Changing a minibinder against a Clostridium DUF2577 family protein

The surface covered by this binder, on a DUF2577 family protein from Clostridium, was a patch of strands and loops rich in aromatic side chains, with acidic groups among them. The binder, a 74-residue miniprotein, lay against it with two helices. None of these binders was made or assayed, so every structure and outcome here is a computed prediction.

Target sequence: MSFGVGIAKLLNERNNIPQQFSVLGTVISLKPLKVSIYDGAYILDEATDYVCQSLRTIKGTIKISPFSDSSGDSHNVDNTFEITRDLKVGDTVLCIPTENSRYIIVDKVV

Starting binder sequence: SLLEKKIKQMIKIATYILKQVNKEPIESLAEHMKFMARKIFGEDDLEIRKEIVKELRKKFKSKKVEKVIKKFLN

Predicted starting complex, target first:
């Protein structure tokens, strides 16, 4: 089979695959995170579905290489940080389907 | 029973999905229904899908919805 024919065949087979679908959900609880889809007919939560890191508190460290100020003193930064999400009950979130019949709750939609 | 509750839940979800019949491809809607059925029941059971379809056919008389239902059964 020539290379060009093989590629064309693969593309035709891909075109017969049903499209993936996404849904919008409404946050109904934060701790634990719960998201209502289909106007409350199904509830996604952290126990049964995935949650993107962007919806969680992100913690880390920050280090800044030594630098001098205008007085000639040397400084650095070596601290921890947290980024908290401004997610509220009633917010709309994007939910993307995955294998194993789970959604990924991705991020807030404005 | 638990099974009856899950069937009622699935019928409600399928009703919402089928409201999109004029906006979305038939195969996408059928796959969406199959996805939710697997999520709710934990497996792909044709007899459960047949039971769900009995109730959906009472609710919807559209030719387009019938095409989605046939794909959902396959």
């Amino acid at each position: 089979m020539s290379f060009g024919v093989g590629i064309a065949k693969l593309l035709n087979e891909r075109n017969n695959i049903p499209q993936q679908f996404s849904v919008l959900g409404t946050v109904i609880s934060l701790k634990p995170l719960k998201v209502s889809i289909y106007d409350g007919a199904y509830i996604l939560d952290e126990a049964t579905d995935y949650v993107c890191q962007s919806l969680r508190t992100i913690k880390g460290t920050i280090k800044i290489s030594p630098f001098s100020d205008s007085s000639g003193d040397s400084h650095n930064v070596d601290n921890t940080f947290e980024i908290t999400r401004d997610l509220k009950v009633g917010d709309t979130v994007l939910c993307i389907p995955t294998e194993n019949s789970r959604y990924i709750i991705v991020d807030k939609v404005v | 029973s638990l099974l009856e509750k899950k069937i009622k839940q699935m019928i409600k979800i399928a009703t919402y999905i089928l409201k999109q019949v004029n906006k979305e491809p038939i195969e996408s809607l059928a796959e969406h229904m199959k996805f939710m059925a697997r999520k709710i029941f934990g497996e792909d059971d044709l007899e459960i899908r047949k039971e769900i379809v009995k109730e959906l056919r009472k609710k919807f008389k559209s030719k387009k919805v019938e095409k989605v239902i046939k794909k959902f059964l396959n």

At the start, the binder's first helix covered target Tyr38, Asp39, Ala41 and Tyr42, while its second extended from target Phe21 to Tyr103 and Asp49. Each variant was built on and compared with the best design so far, called the parent sequence. All changes refer to the binder.

E31Q removed the charge from a second-helix glutamate that only grazed target Phe21. When it was introduced into the parent sequence, predicted binding held steady. Gln31 made the same faint contact, suggesting that the charge mattered little here, and the change was not kept.

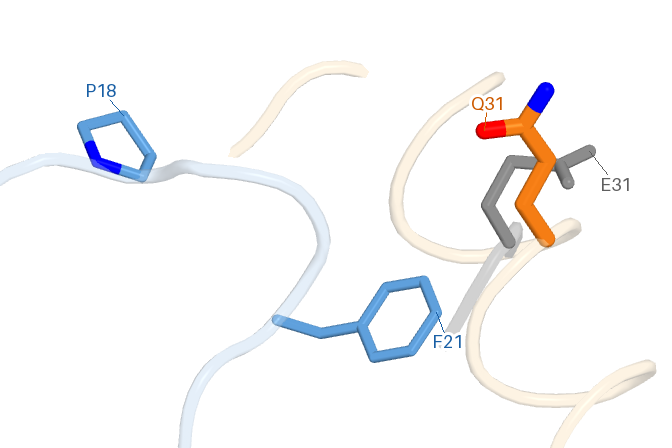
E31Q near target Pro18 and Phe21, with the old side chain gray, the new one orange and the target's residues blue. Each close-up shows one of several predicted models, with close polar atoms joined by dashes; the text follows the consensus of the predictions, so the two can differ.

Y16V+E27R+F35W altered both helices. Tyr16 had rested on target Tyr38 and hydrogen-bonded to Asp39, Glu27 had brushed target Pro18, and Phe35 had sat among target Phe21, Pro97, Ser101, Arg102 and Tyr103. Together the changes produced a loss in predicted binding. Val16, lacking a hydroxyl, gave up the hydrogen bond, and Arg27 found no lasting partner. Trp35 added a hydrogen bond to the backbone of target Thr98, and binder Lys19 formed a salt bridge with target Asp39, but these gains apparently did not cover the costs.

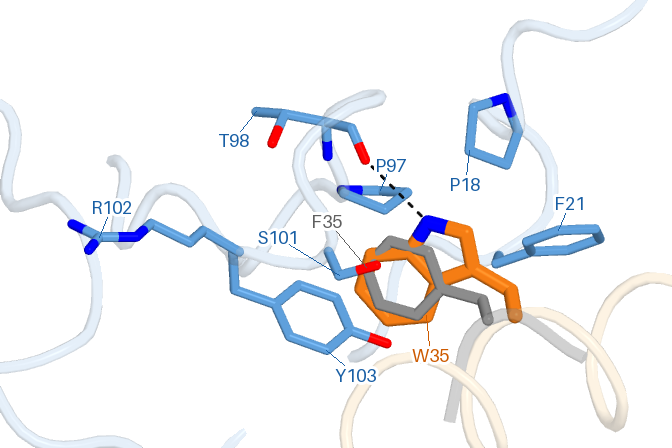
F35W among target Phe21, Pro97, Thr98, Ser101, Arg102 and Tyr103.

E31Q+F35H+A37S combined changes at Glu31, on the edge of target Phe21, at Phe35, in the site around target Pro97 and Tyr103, and at Ala37, which had no stable contact. The variant's predicted affinity rose above that of the parent sequence. Gln31 now lay against target Gln19 and Phe21, and Ser37 stayed out of contact. His35 kept most of the old packing and hydrogen-bonded to the backbone of target Arg102. A ring with polar nitrogens plausibly suits a site offering both aromatic and backbone groups, though F35H was never tried alone. This variant became the parent sequence.

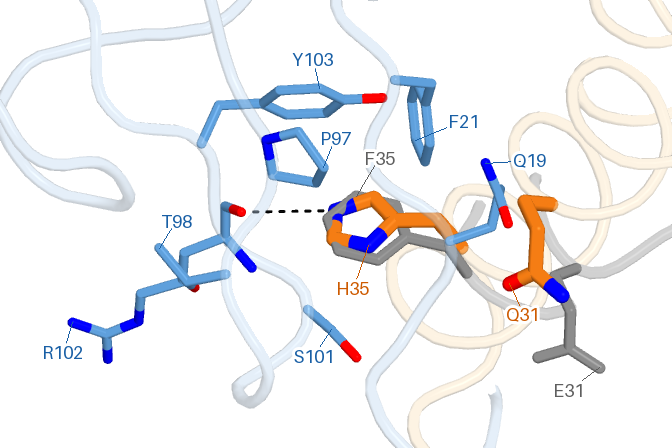
F35H and E31Q beside target Gln19, Phe21, Pro97, Arg102 and Tyr103.

Q9Y+E27H+Q31N replaced Gln9, which hydrogen-bonded to the backbone of target Ala41 and touched Tyr42, along with Glu27 and Gln31, which both met target Gln19. In this variant, the modelled association was far weaker than in the parent sequence. Tyr9 lost the hydrogen bond, His27 lost steady contact, and the shorter Asn31 reached only target Phe21. Loosening both ends of the interface at once may explain the size of the drop.

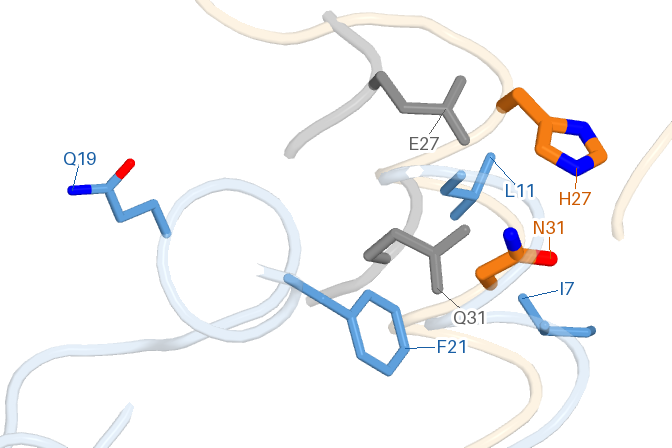
Q31N and E27H near target Gln19 and Phe21.

I17M exchanged a branched first-helix side chain, which leaned on target Tyr38, for a longer, flexible one. In short, binding was likely to be much worse. Met17 still met that tyrosine, but binder His32 no longer packed against it and binder His35 left target Phe21. Isoleucine's shape may help seat the neighboring helix, which hydrophobicity alone would not ensure.

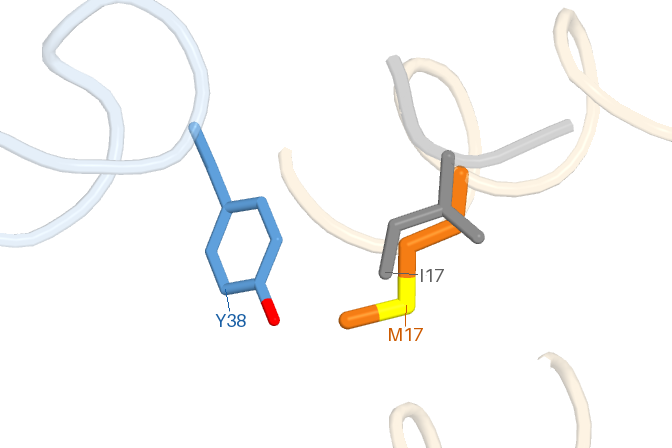
I17M beside target Tyr38.

I17V+M36L+K39R made conservative swaps at central positions. Ile17 touched target Tyr38, and Met36 spanned target Tyr38, Tyr42 and Tyr103. Lys39 lay along target Tyr42, Ser101 and Tyr103, with a salt bridge to Asp49 and a hydrogen bond to the Ser101 backbone. With these changes, predicted binding declined sharply. The variant could not be placed reliably on the target, so no contacts could be read and no single change blamed.

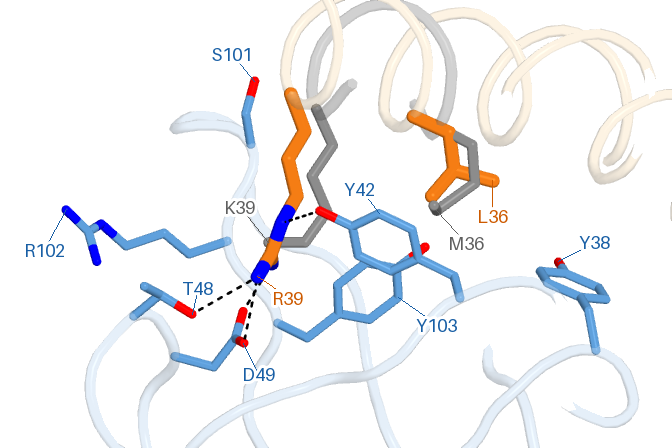
K39R and M36L with target Tyr38, Tyr42, Asp49, Ser101 and Tyr103.

K39H changed only the lysine that paired with target Asp49. Introduced into the parent sequence, it produced a large loss in computed binding. His39 hydrogen-bonded to target Tyr42 and the Ser101 backbone, but the salt bridge disappeared, as did the hydrogen bond from binder Gln9. Histidine, shorter and mostly uncharged, probably could not replace a side chain that lies along aromatic rings and delivers a positive charge beyond them.

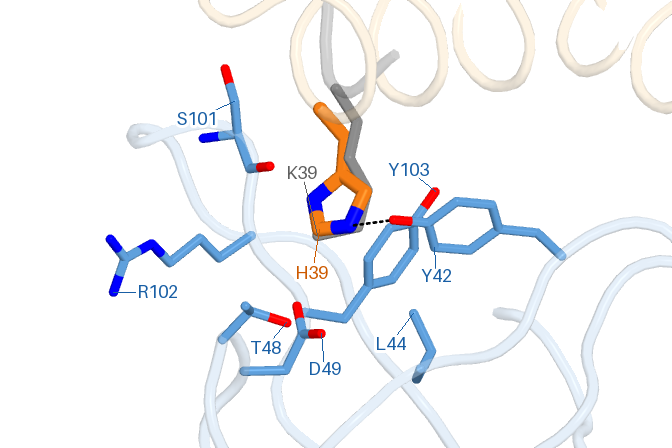
K39H with target Tyr42, Asp49, Ser101 and Tyr103.

I17F+S28W+H35R enlarged Ile17, on target Tyr38, Ser28, which skimmed target Phe21, and His35, bonded to the backbone of target Arg102. The variant's affinity probably sank far below that of the parent sequence. Phe17 stayed on target Tyr38, and Trp28 only brushed target Gln19. Arg35 bonded to the backbone of target Thr98 instead and left Phe21 and Tyr103. Binder Gln9 and His32 also lost their hydrogen bonds, suggesting that the added bulk disturbed both helices.

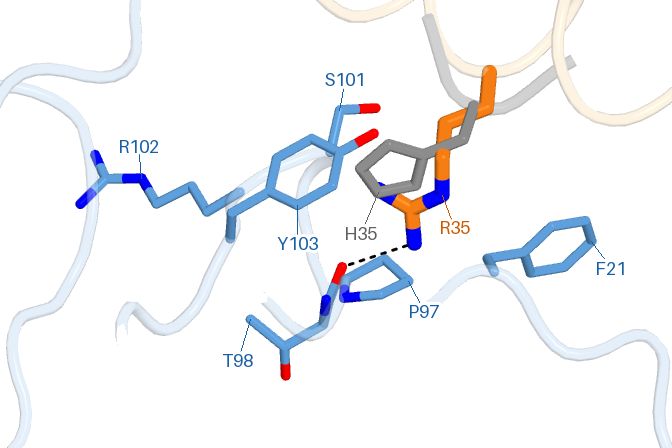
H35R among target Phe21, Pro97, Thr98, Arg102 and Tyr103.

R38Y replaced a second-helix arginine in marginal contact with target Ser101. The modelled attachment was weaker than in the parent sequence. The new tyrosine made no better contact, and binder His32 lost its packing against target Tyr38. The local contacts offered no clear explanation.

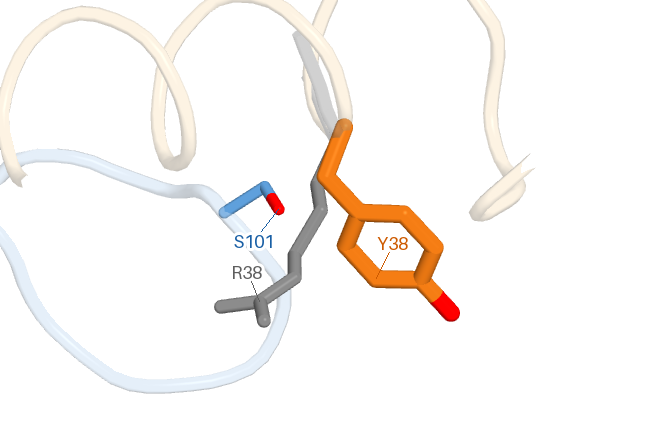
R38Y near target Ser101.

K12L+I17F+R38K changed Lys12, which rested on target Ala41, Ile17, on target Tyr38, and Arg38, at the fringe of target Ser101. The forecast was for worse binding. Leu12 and Lys38 hardly reached the target. Phe17 extended to target Phe21, but binder Gln31 lost that residue and binder His32 lost its hold on target Tyr38. The larger ring may have gained its contact at its neighbors' expense.

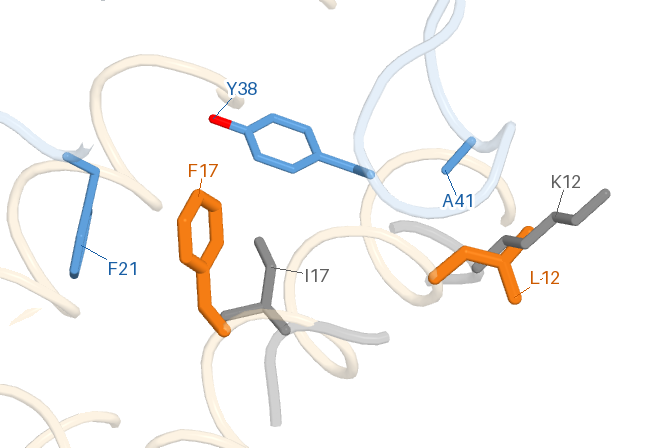
I17F and K12L with target Phe21, Tyr38 and Ala41.

I13L moved the branch point of a first-helix side chain nestled against target Tyr38, Ala41 and Tyr42. When it entered the parent sequence, predicted binding fell steeply. Leu13 kept the first two partners but lost target Tyr42. Since the residues are isomers, the cause was probably shape, with isoleucine better able to bridge the tyrosines.

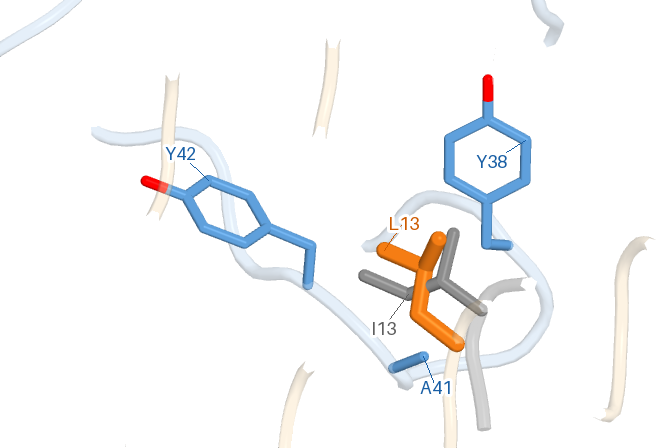
I13L against target Tyr38, Ala41 and Tyr42.

S28L+K39F+I40L altered Ser28, near target Phe21, Lys39, the partner of target Asp49, and Ile40, which lay on target Tyr42. The combination produced a loss in predicted binding. Leu28 gained a firmer contact with target Phe21, and Leu40 and Phe39 both met target Tyr42. However, the salt bridge was gone, and binder Ile13 slipped off target Ala41 and Tyr42. Extra hydrophobic surface seemed insufficient compensation.

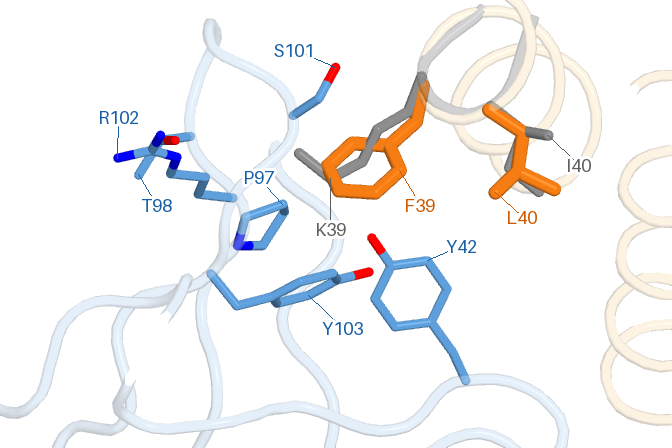
K39F and I40L near target Tyr42, Ser101 and Tyr103, with the old binder laid onto the new pose.

E27Y+Q31E+R38F changed Glu27 and Gln31, both against target Gln19, and Arg38, just within reach of target Ser101. The variant's affinity probably dropped below that of the parent sequence. Tyr27 only skimmed the target's Glu13 and Ile17, Glu31 kept target Phe21 alone, and Phe38 remained peripheral. Releasing target Gln19 may have contributed, although an aromatic residue at binder position 38 had already been unfavorable by itself.

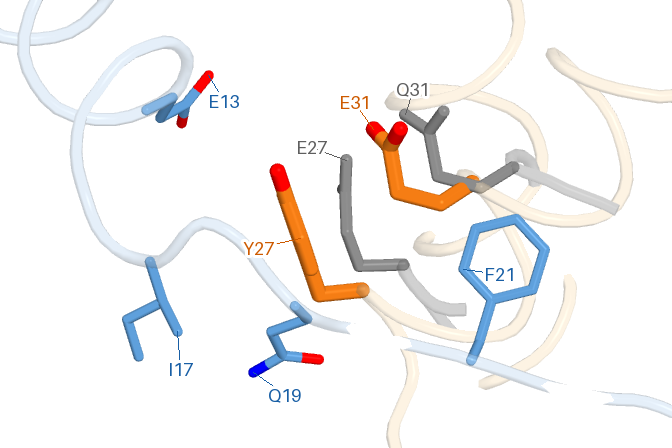
Q31E and E27Y near target Glu13, Ile17, Gln19 and Phe21.

K12W put a large ring in place of the lysine resting on target Ala41. In this variant, the predicted interaction was weaker than in the parent sequence. Trp12 found no additional partner. Binder Glu24 and His32 gained contacts around target Phe21, while His32 lost packing against target Tyr38 and binder Ile13 left target Tyr42. The binder seemed to have shifted at the cost of its central contacts.

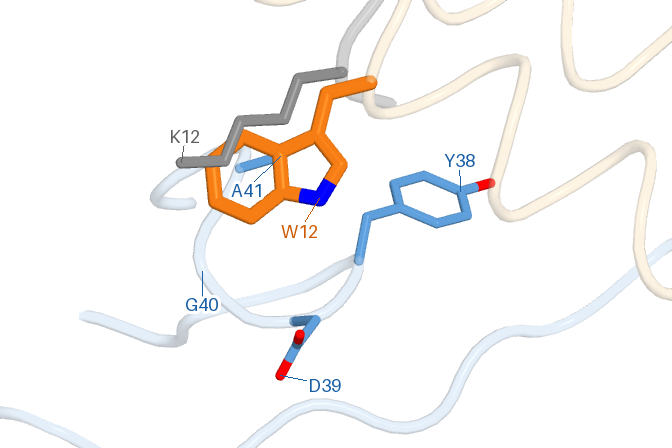
K12W beside target Tyr38, Asp39, Gly40 and Ala41.

H32Y enlarged a second-helix histidine that sat against target Phe21 and Tyr38 and hydrogen-bonded to the latter. The prediction, in brief, was much worse binding. Tyr32 kept target Phe21 but lost Tyr38 entirely. Its ring was probably too long to position a polar group for that hydrogen bond.

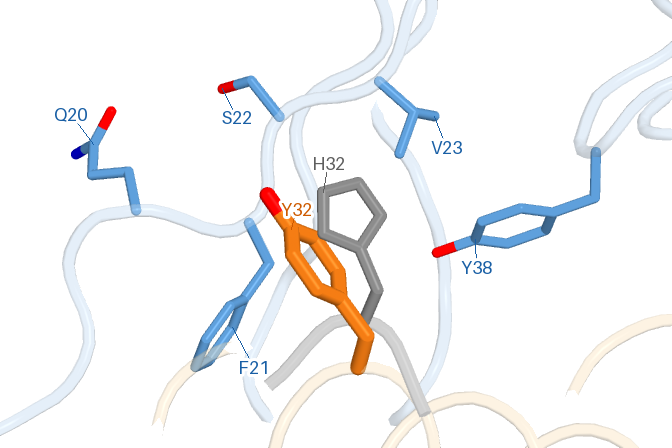
H32Y with target Phe21, Val23 and Tyr38.

Q9M+S28N+K39N replaced Gln9, bonded to the backbone of target Ala41, Ser28, at the edge of target Phe21, and Lys39, paired with target Asp49. Once these were introduced, computed binding declined greatly. All the new side chains made only glancing contacts, and binder His35 lost target Pro97 and Ser101. Methionine lacks glutamine's amide, and asparagine lacks lysine's reach and charge, so polar anchors were probably sacrificed on both helices.

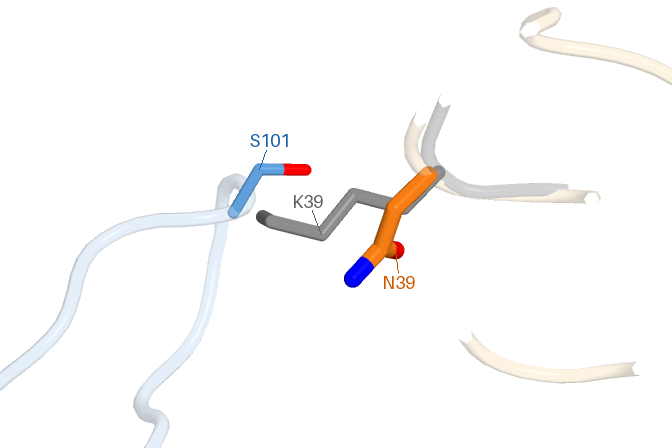
K39N near target Ser101, with the old binder laid onto the new pose.

H32Q put an amide in place of the histidine that touched target Phe21 and hydrogen-bonded to Tyr38. Introduced into the parent sequence, it produced a gain in predicted binding. Gln32 preserved the packing against both rings and the hydrogen bond, while binder Met36 additionally reached target Ile37. Glutamine offers a polar group at about histidine's distance, and its flexibility may have allowed a closer fit than either ring tried here. This variant became the parent sequence.

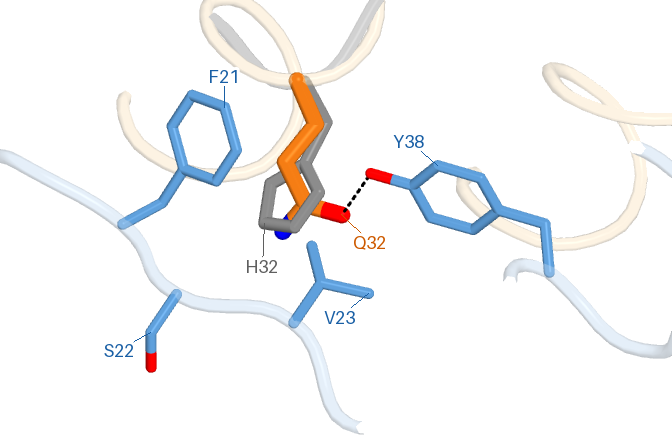
H32Q with target Phe21, Val23 and Tyr38.

Y16D+Q31K+H35K placed charges at Tyr16, which covered target Tyr38 and Asp39, at Gln31, on target Phe21, and at His35, bonded to the backbone of target Arg102. The variant's affinity probably fell far below that of the parent sequence. No trustworthy bound arrangement emerged. Repulsion between Asp16 and target Asp39, or between Lys35 and target Arg102, was plausible but could not be confirmed.

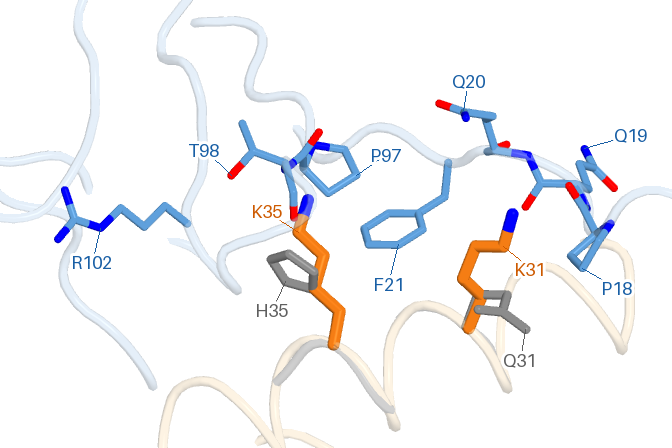
H35K and Q31K near target Gln19, Phe21, Pro97 and Arg102, with the variant laid onto the earlier design's pose.

The best design overall carried E31Q+H32Q+F35H+A37S. It was predicted to bind far better than the starting binder, with a confidently modelled interface.

Final binder sequence: SLLEKKIKQMIKIATYILKQVNKEPIESLAQQMKHMSRKIFGEDDLEIRKEIVKELRKKFKSKKVEKVIKKFLN

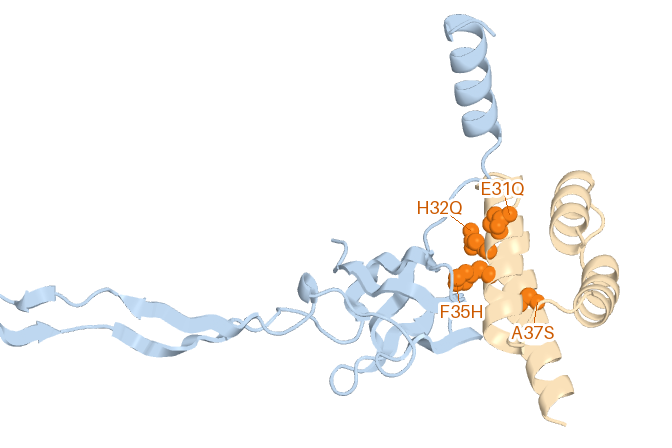
The whole final complex, with the target pale blue, the binder pale orange and the side chains that differ from the start as orange spheres.

For this target, the predictions favored closely fitted side chains around its tyrosines, combined with well-placed polar groups. On the binder's first helix, that meant isoleucine at 13 and 17, where even single hydrophobic substitutions were costly. The best design also retained Gln9 for the backbone of target Ala41, Tyr16 over target Tyr38 and Asp39, and Met36 and Ile40 against target Tyr42, though these were changed only in combinations.

On the second helix, the predictions favored glutamine at 32 to hydrogen-bond with target Tyr38, and lysine at 39 to reach target Asp49. Histidine at 35, bonded to the backbone of target Arg102, and glutamine at 31, against target Phe21, were favored as part of a group with Ser37. The predictions argued against bulky aromatics at binder positions 12, 32 and 38, against giving up the salt bridge, and against new peripheral contacts gained at the expense of those with target Tyr38 and Tyr42.